Student: The target is the cell division protein ZapA from Eubacteriales, and the starting design is a 72-residue minibinder.

Target: MKKNKISLRICGSEYIINSEDDPEYVVALGEELDLKMRALLDQNSRLSVTQAAILCALNFADDFKKADTSAENLRSQIQDYLEDAERAMTDSEITKREVERLGKELASLRAKK

Starting design: MLRSSSGLTRAERDAEVVAETRRRVGEGLARGLPVTDVGMSILPDLEPEELPAFFDALIVRVAELLRERSAQ

How does it sit?

Tutor: The binder's second and third helices lie against a largely helical patch. Binder Val35, Thr36, Met40, Leu43 and Phe55 cover target Leu40, Leu47, Ile54, Leu55 and Leu58. The binder's backbone hydrogen-bonds to target Arg46, Asn59 and Lys66, and its Arg69 forms a salt bridge with target Asp62. All structures and outcomes here come from a structural model, so they are plausible predictions that no measurement has checked.

Student: The first round changes the binder's third helix: phenylalanine 55 to methionine, leucine 66 to alanine and arginine 69 to alanine. What happens?

Tutor: Predicted affinity decreases sharply, and no reliable pose emerges. Phe55 lay against target Leu47, Gln51, Ile54 and Leu55, Leu66 against target Ala61, Asp62 and Lys65, and Arg69 supplied the salt bridge. Any of these edits could be responsible.

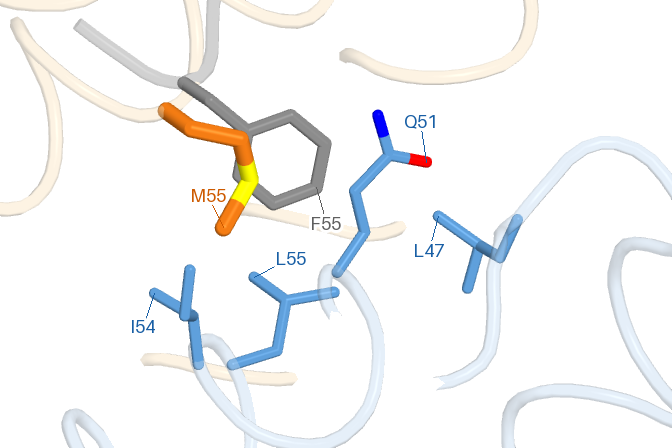
Phenylalanine 55 to methionine beside target Leu47, Gln51, Ile54 and Leu55, with the old side chain gray, the new one orange and the target blue. Each close-up shows one of several predicted models, with close polar atoms joined by dashes; the text follows the consensus of the predictions, so the two can differ.

Student: What about leucine 58 to arginine, in the same helix?

Tutor: There is a large decrease in predicted affinity. Binder Leu58 rested on the target's own Leu58, and the variant has no dependable pose. A charge is probably costly on this greasy surface.

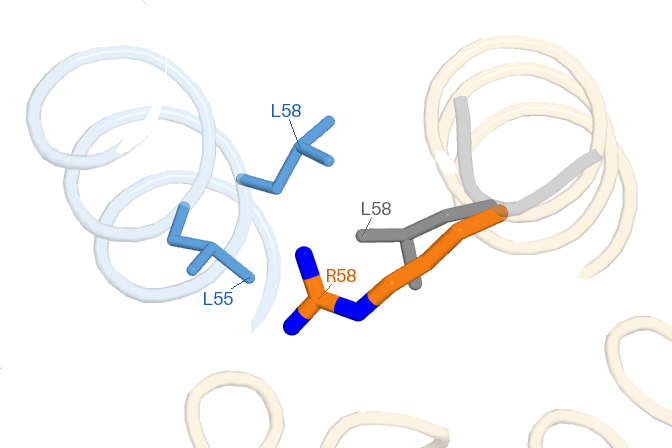
Leucine 58 to arginine, laid onto the earlier pose, near target Leu55 and Leu58.

Student: And leucine 33 to glutamine, methionine 40 to threonine and phenylalanine 55 to threonine?

Tutor: Predicted affinity decreases steeply, leaving the pose uncertain. Loop residue Leu33 only grazed the target, but Met40 covered target Leu40, Gln43 and Leu47. Short, polar threonines plausibly cannot replace its packing or Phe55's.

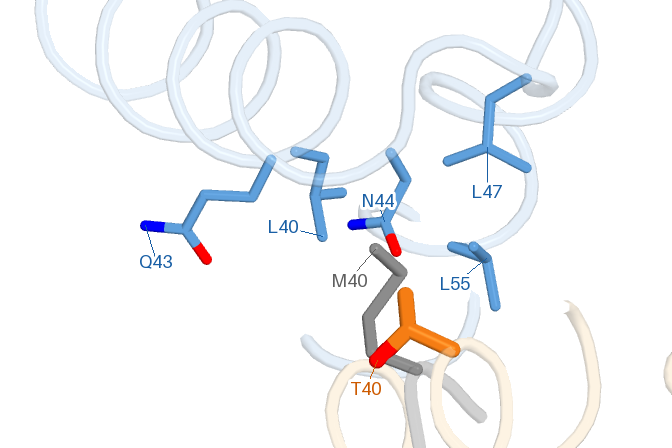
Methionine 40 to threonine among target Leu40, Gln43, Asn44, Leu47 and Leu55.

Student: Leucine 66 to tyrosine, alone?

Tutor: That decreases predicted affinity. The ring keeps target Ala61 and Lys65 but loses Asp62, while binder Arg69 picks up target Lys65. Tyrosine may fit here less neatly.

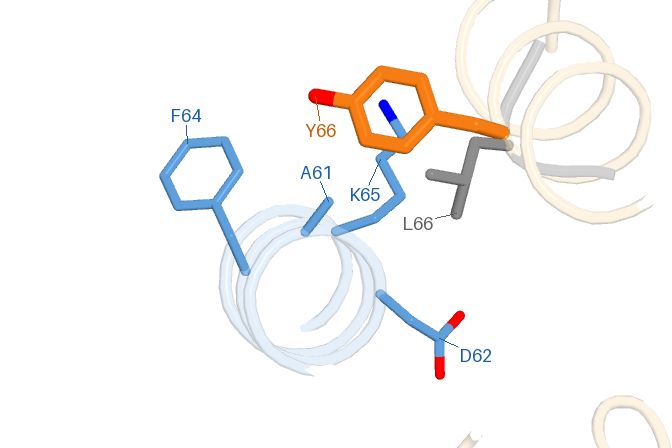
Leucine 66 to tyrosine near target Ala61, Asp62, Phe64 and Lys65.

Student: Next come arginine 10 to glutamine, proline 44 to alanine and leucine 51 to lysine.

Tutor: Predicted affinity is essentially unchanged, so the start remains the current lead. Position 10 has no lasting target contact either way. Ala44 loses proline's faint contacts, and Lys51 trades leucine's for a hydrogen bond to target Arg46's backbone.

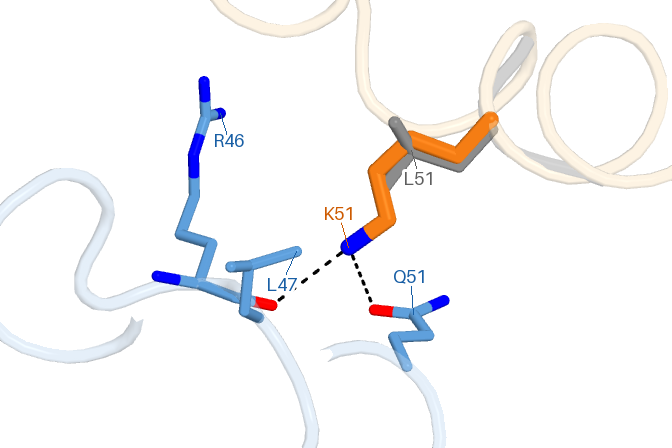
Leucine 51 to lysine near target Arg46, Leu47 and Gln51.

Student: How about leucine 33 to phenylalanine, methionine 40 to glutamine and leucine 51 to serine?

Tutor: A large decrease in predicted affinity follows, with no trustworthy pose. Leu33 and Leu51 were peripheral, so I suspect the polar glutamine between target Leu40 and Leu47, though it isn't tested alone.

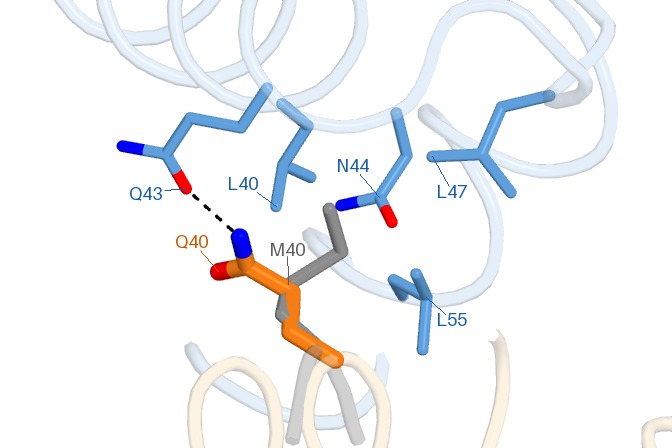
Methionine 40 to glutamine among target Leu40, Gln43, Asn44, Leu47 and Leu55.

Student: Leucine 29 to methionine, in the first helix, with leucine 66 to isoleucine?

Tutor: Predicted affinity increases, and the current lead now carries both edits. Met29 brushes target Asp62, as leucine did. Ile66 keeps target Asp62 and Lys65 but leaves Ala61. Binder Arg69 gains packing on target Lys66, while hydrogen bonds from binder Gly32 and Ser70 disappear. These contacts don't clearly explain the gain.

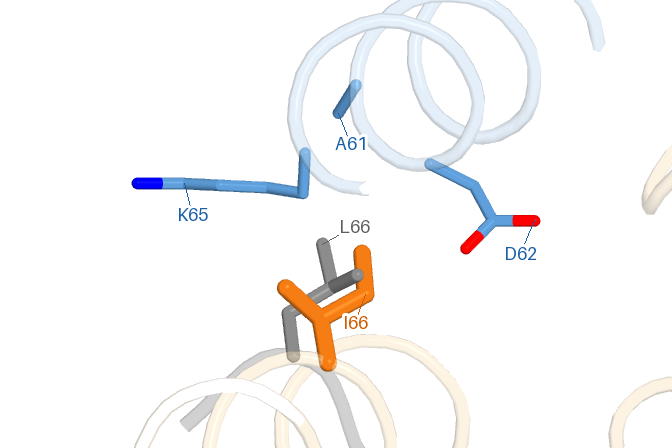
Leucine 66 to isoleucine near target Ala61, Asp62 and Lys65.

Student: From there, methionine 29 to glutamate, valine 35 to isoleucine and proline 44 to leucine?

Tutor: Predicted affinity decreases heavily, and the pose is unresolved. Val35 nestled against target Leu58, Asn59 and Asp62, whereas Pro44 was marginal. Isoleucine might crowd that spot, or Glu29 might repel target Asp62.

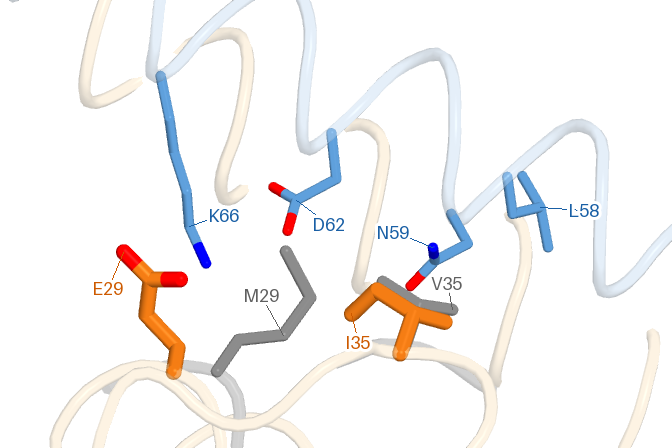
Valine 35 to isoleucine and methionine 29 to glutamate near target Leu58, Asn59, Asp62 and Lys66.

Student: What does proline 34 to aspartate do, in the loop before the second helix?

Tutor: It greatly decreases predicted affinity. Proline just touched target Asn59, while aspartate puts a negative charge near target Asp63. Repulsion may contribute, as may losing proline's rigidity.

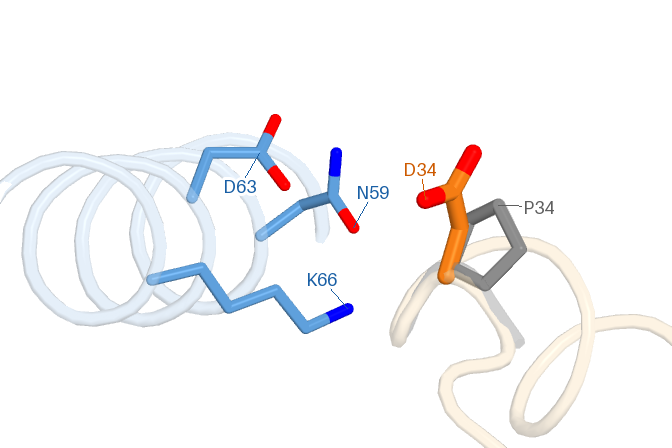
Proline 34 to aspartate near target Asn59, Asp63 and Lys66.

Student: And next door, valine 35 to aspartate?

Tutor: The decrease in predicted affinity is large. Asp35 still meets target Leu58 but sits near the like-charged Asp62 and loses the backbone hydrogen bond to Asn59. The binder shifts, and its Thr36 abandons target Leu40, Leu55 and Asn59 for Leu58. Valine's small, neutral shape seems to suit this spot.

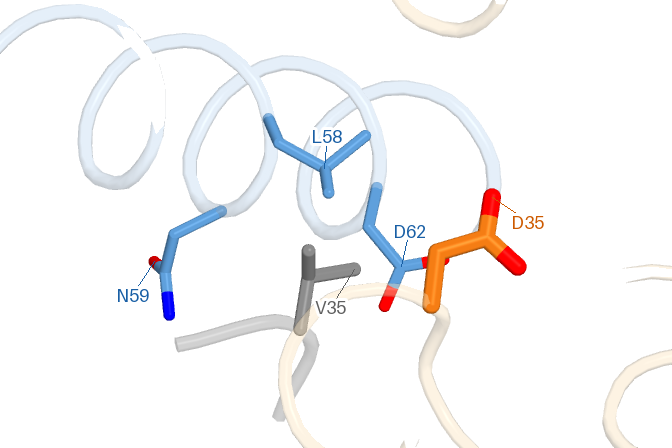
Valine 35 to aspartate beside target Leu58, Asn59 and Asp62.

Student: Proline 34 to lysine, isoleucine 66 back to leucine and arginine 69 to lysine?

Tutor: Together they decrease predicted affinity substantially. Lys34 forms a salt bridge with target Asp63, Leu66 regains target Ala61, and Lys69 keeps the bridge to target Asp62 but stops packing on Lys66. Such favorable-looking contacts leave the loss unexplained, though proline's rigidity is again gone.

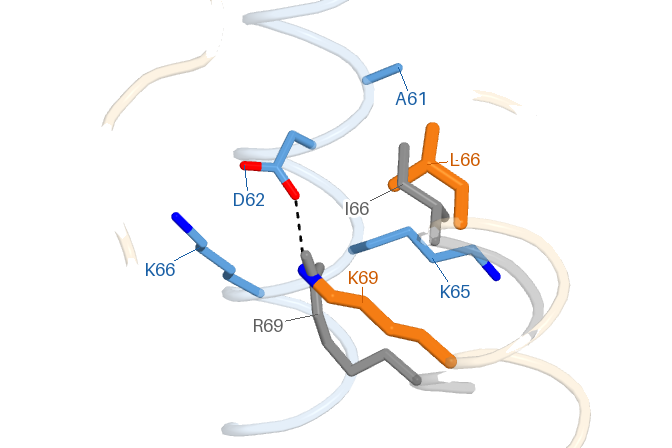
Isoleucine 66 to leucine and arginine 69 to lysine near target Ala61, Asp62, Lys65 and Lys66.

Student: Then proline 34 to alanine, proline 44 to isoleucine and isoleucine 66 to tyrosine?

Tutor: Predicted affinity decreases by a wide margin. Positions 34 and 44 keep their light contacts, and Tyr66 adds target Ala61 and hydrogen bonds to Asp62. However, binder Met40 loses target Leu47 and binder Phe55 loses target Ile54. That hydrophobic packing may outweigh the new bonds.

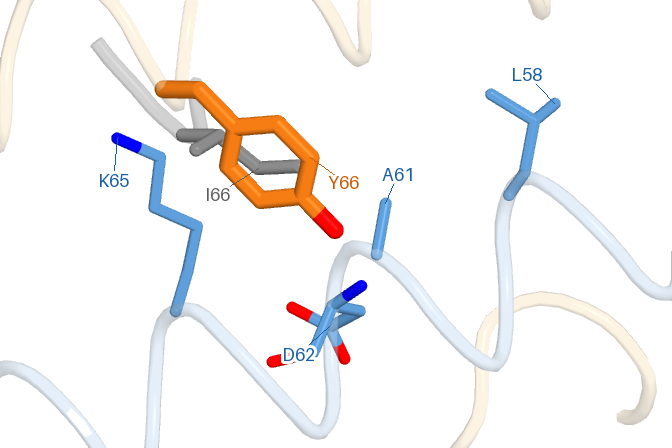
Isoleucine 66 to tyrosine near target Leu58, Ala61, Asp62 and Lys65.

Student: What about alanine 63 to proline, within the third helix?

Tutor: Predicted affinity increases, making this the current lead. Alanine had no steady contact, proline only skims target Leu58, and binder Leu58 loses its packing there. Proline usually disturbs helices and might adjust this one usefully, but the contacts offer no clear reason.

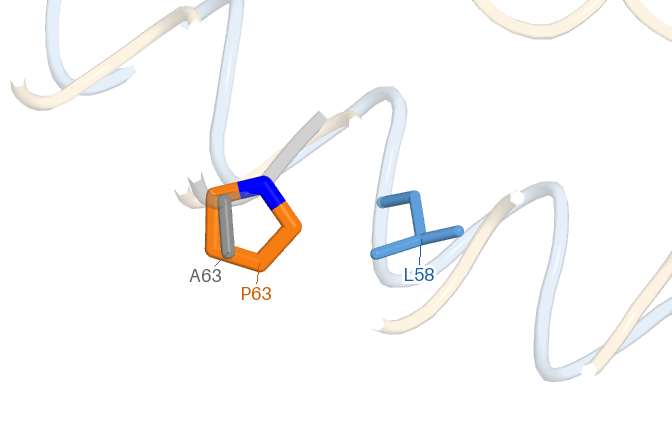
Alanine 63 to proline near target Leu58.

Student: Glycine 39 to tyrosine, in the second helix, with arginine 69 to glutamine?

Tutor: This pair decreases predicted affinity. Where glycine hardly met target Leu55, tyrosine packs and hydrogen-bonds to its backbone. But binder Thr36 loses target Leu40 and Leu55, and neutral Gln69 gives up the salt bridge to target Asp62. Either crowding or the lost charge could be to blame.

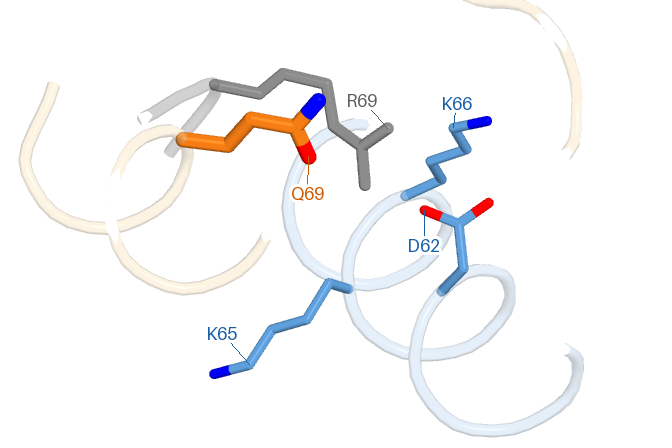
Arginine 69 to glutamine near target Asp62, Lys65 and Lys66.

Student: Leucine 43 to phenylalanine, also in the second helix?

Tutor: Predicted affinity decreases drastically. Leucine packed on target Asn44 and Leu47, with a backbone hydrogen bond to Arg46. Phenylalanine instead meets distant target Ile78 in a different pose, suggesting the ring doesn't fit the original site.

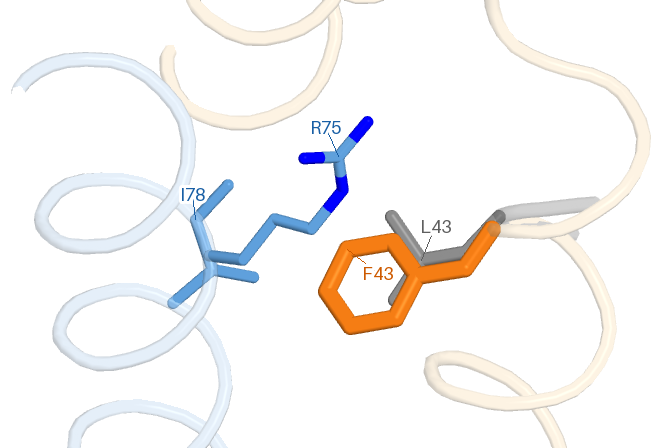
Leucine 43 to phenylalanine near target Arg75 and Ile78, with the old binder laid onto the new pose.

Student: Leucine 33 to glutamate, proline 44 to aspartate and leucine 51 to phenylalanine?

Tutor: Predicted affinity increases, and all three edits join the current lead. Glu33 loses a faint contact, and Asp44 stays peripheral. Phe51, in the third helix, packs on target Arg46 and Leu47, where leucine only skimmed Arg46 and Gln51. Binder Pro48 gains target Arg46, and binder Leu58 regains target Leu58. An aromatic face suits arginine and leucine, but its contribution isn't isolated.

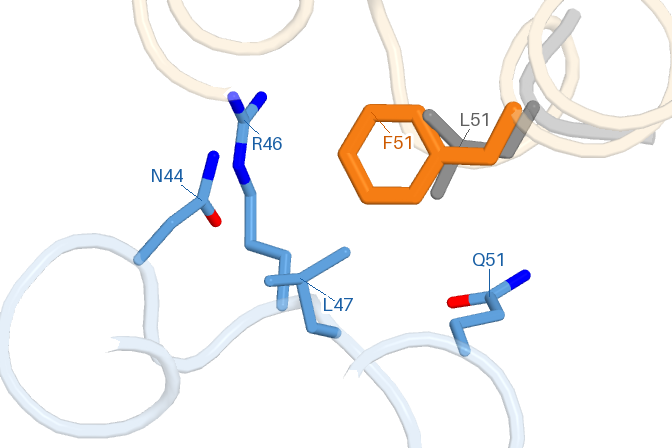
Leucine 51 to phenylalanine near target Asn44, Arg46, Leu47 and Gln51.

Student: Valine 35 to histidine with proline 48 to aspartate?

Tutor: They produce a large decrease in predicted affinity, and no credible pose. Histidine may be too bulky for valine's place beside target Leu58 and Asn59, and aspartate may undo proline's packing on target Arg46.

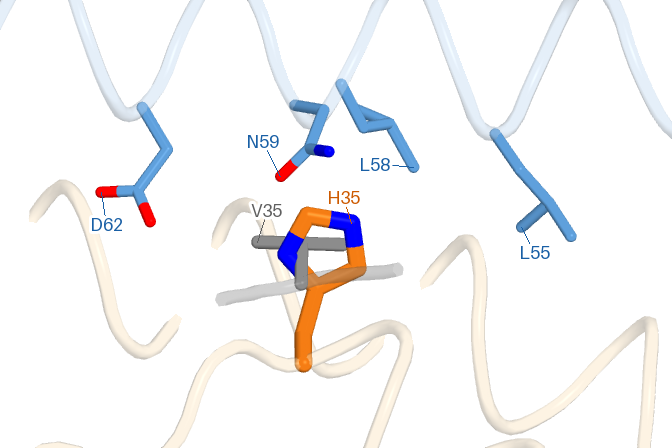
Valine 35 to histidine near target Leu55, Leu58, Asn59 and Asp62.

Student: Methionine 29 to asparagine, valine 35 to tyrosine and isoleucine 66 to asparagine?

Tutor: Predicted affinity decreases markedly. Tyr35 keeps target Asp62 and the backbone bond to Asn59 but leaves Leu58. Asn66 only grazes target Asp62 and Lys65, and Asn29 has no steady contact. Reduced packing is a likely cause.

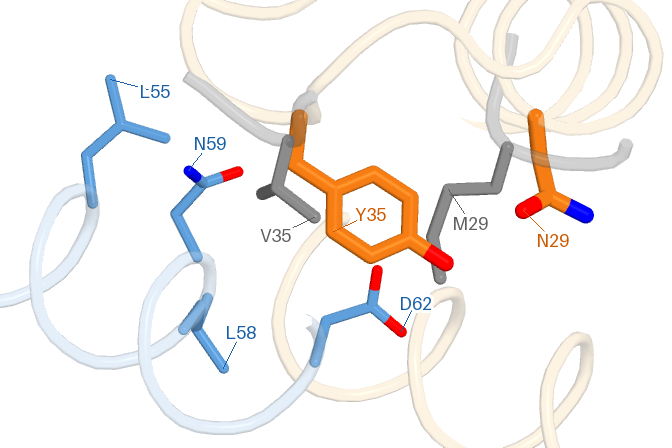
Valine 35 to tyrosine and methionine 29 to asparagine near target Leu55, Leu58, Asn59 and Asp62.

Student: And phenylalanine 55 to tryptophan?

Tutor: That brings a severe decrease in predicted affinity. The binder relocates, with Trp55 on target Leu74, Gln77, Ile78 and Tyr81. The larger ring presumably cannot fit phenylalanine's place among target Leu47, Gln51, Ile54 and Leu55.

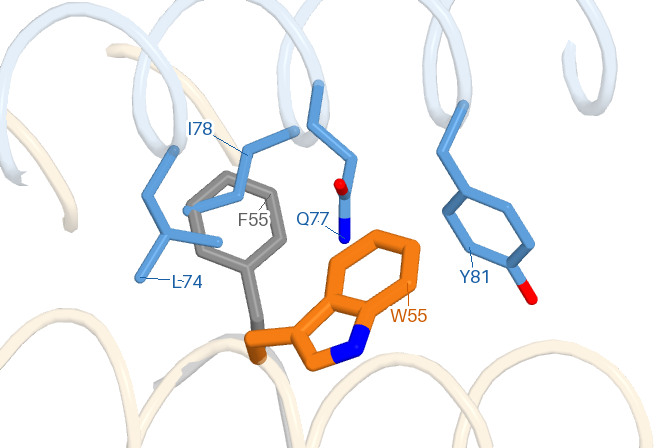
Phenylalanine 55 to tryptophan near target Leu74, Gln77, Ile78 and Tyr81, with the old binder laid onto the new pose.

Student: Which design is best overall?

Tutor: The one carrying Met29, Glu33, Asp44, Phe51, Pro63 and Ile66. Its predicted affinity is far above the start's, and its modelled interface is confident.

Final design: MLRSSSGLTRAERDAEVVAETRRRVGEGMARGEPVTDVGMSILDDLEPEEFPAFFDALIVRVPELIRERSAQ

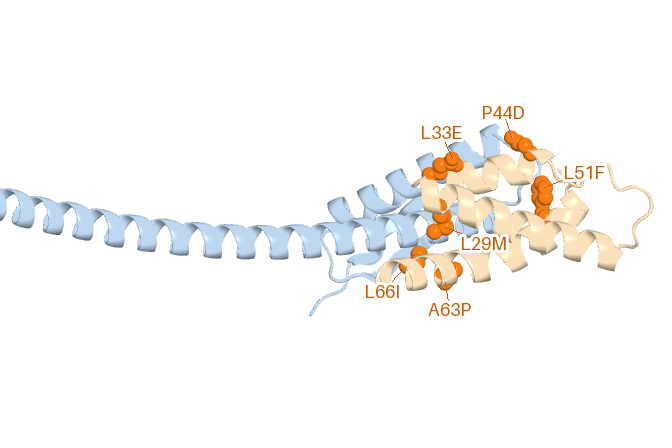
The final complex, with the target pale blue, the binder pale orange and side chains that differ from the start as orange spheres.

Student: So what does this target want from a binder?

Tutor: The predictions favor closely sized hydrophobic side chains over its leucine-rich patch: binder Val35, Met40, Leu43, Phe55, Leu58 and Val62. Binder Thr36 adds packing and hydrogen bonds to target Asn59. At one edge, the best design sets Pro48 and Phe51 against target Arg46. At the other, Ile66 packs on target Asp62 and Lys65, and Arg69 pairs with that aspartate. Keep binder Pro34 and Pro63 too, although they make little contact.

Avoid larger aromatics at binder positions 43 and 55, tyrosine at 66, arginine at 58, and aspartate at 34 or 35, near the target's own acids. Polar replacements for Met40 also look risky, though they appear only alongside other edits. In these predictions, an extra hydrogen bond or salt bridge is no guarantee of tighter binding.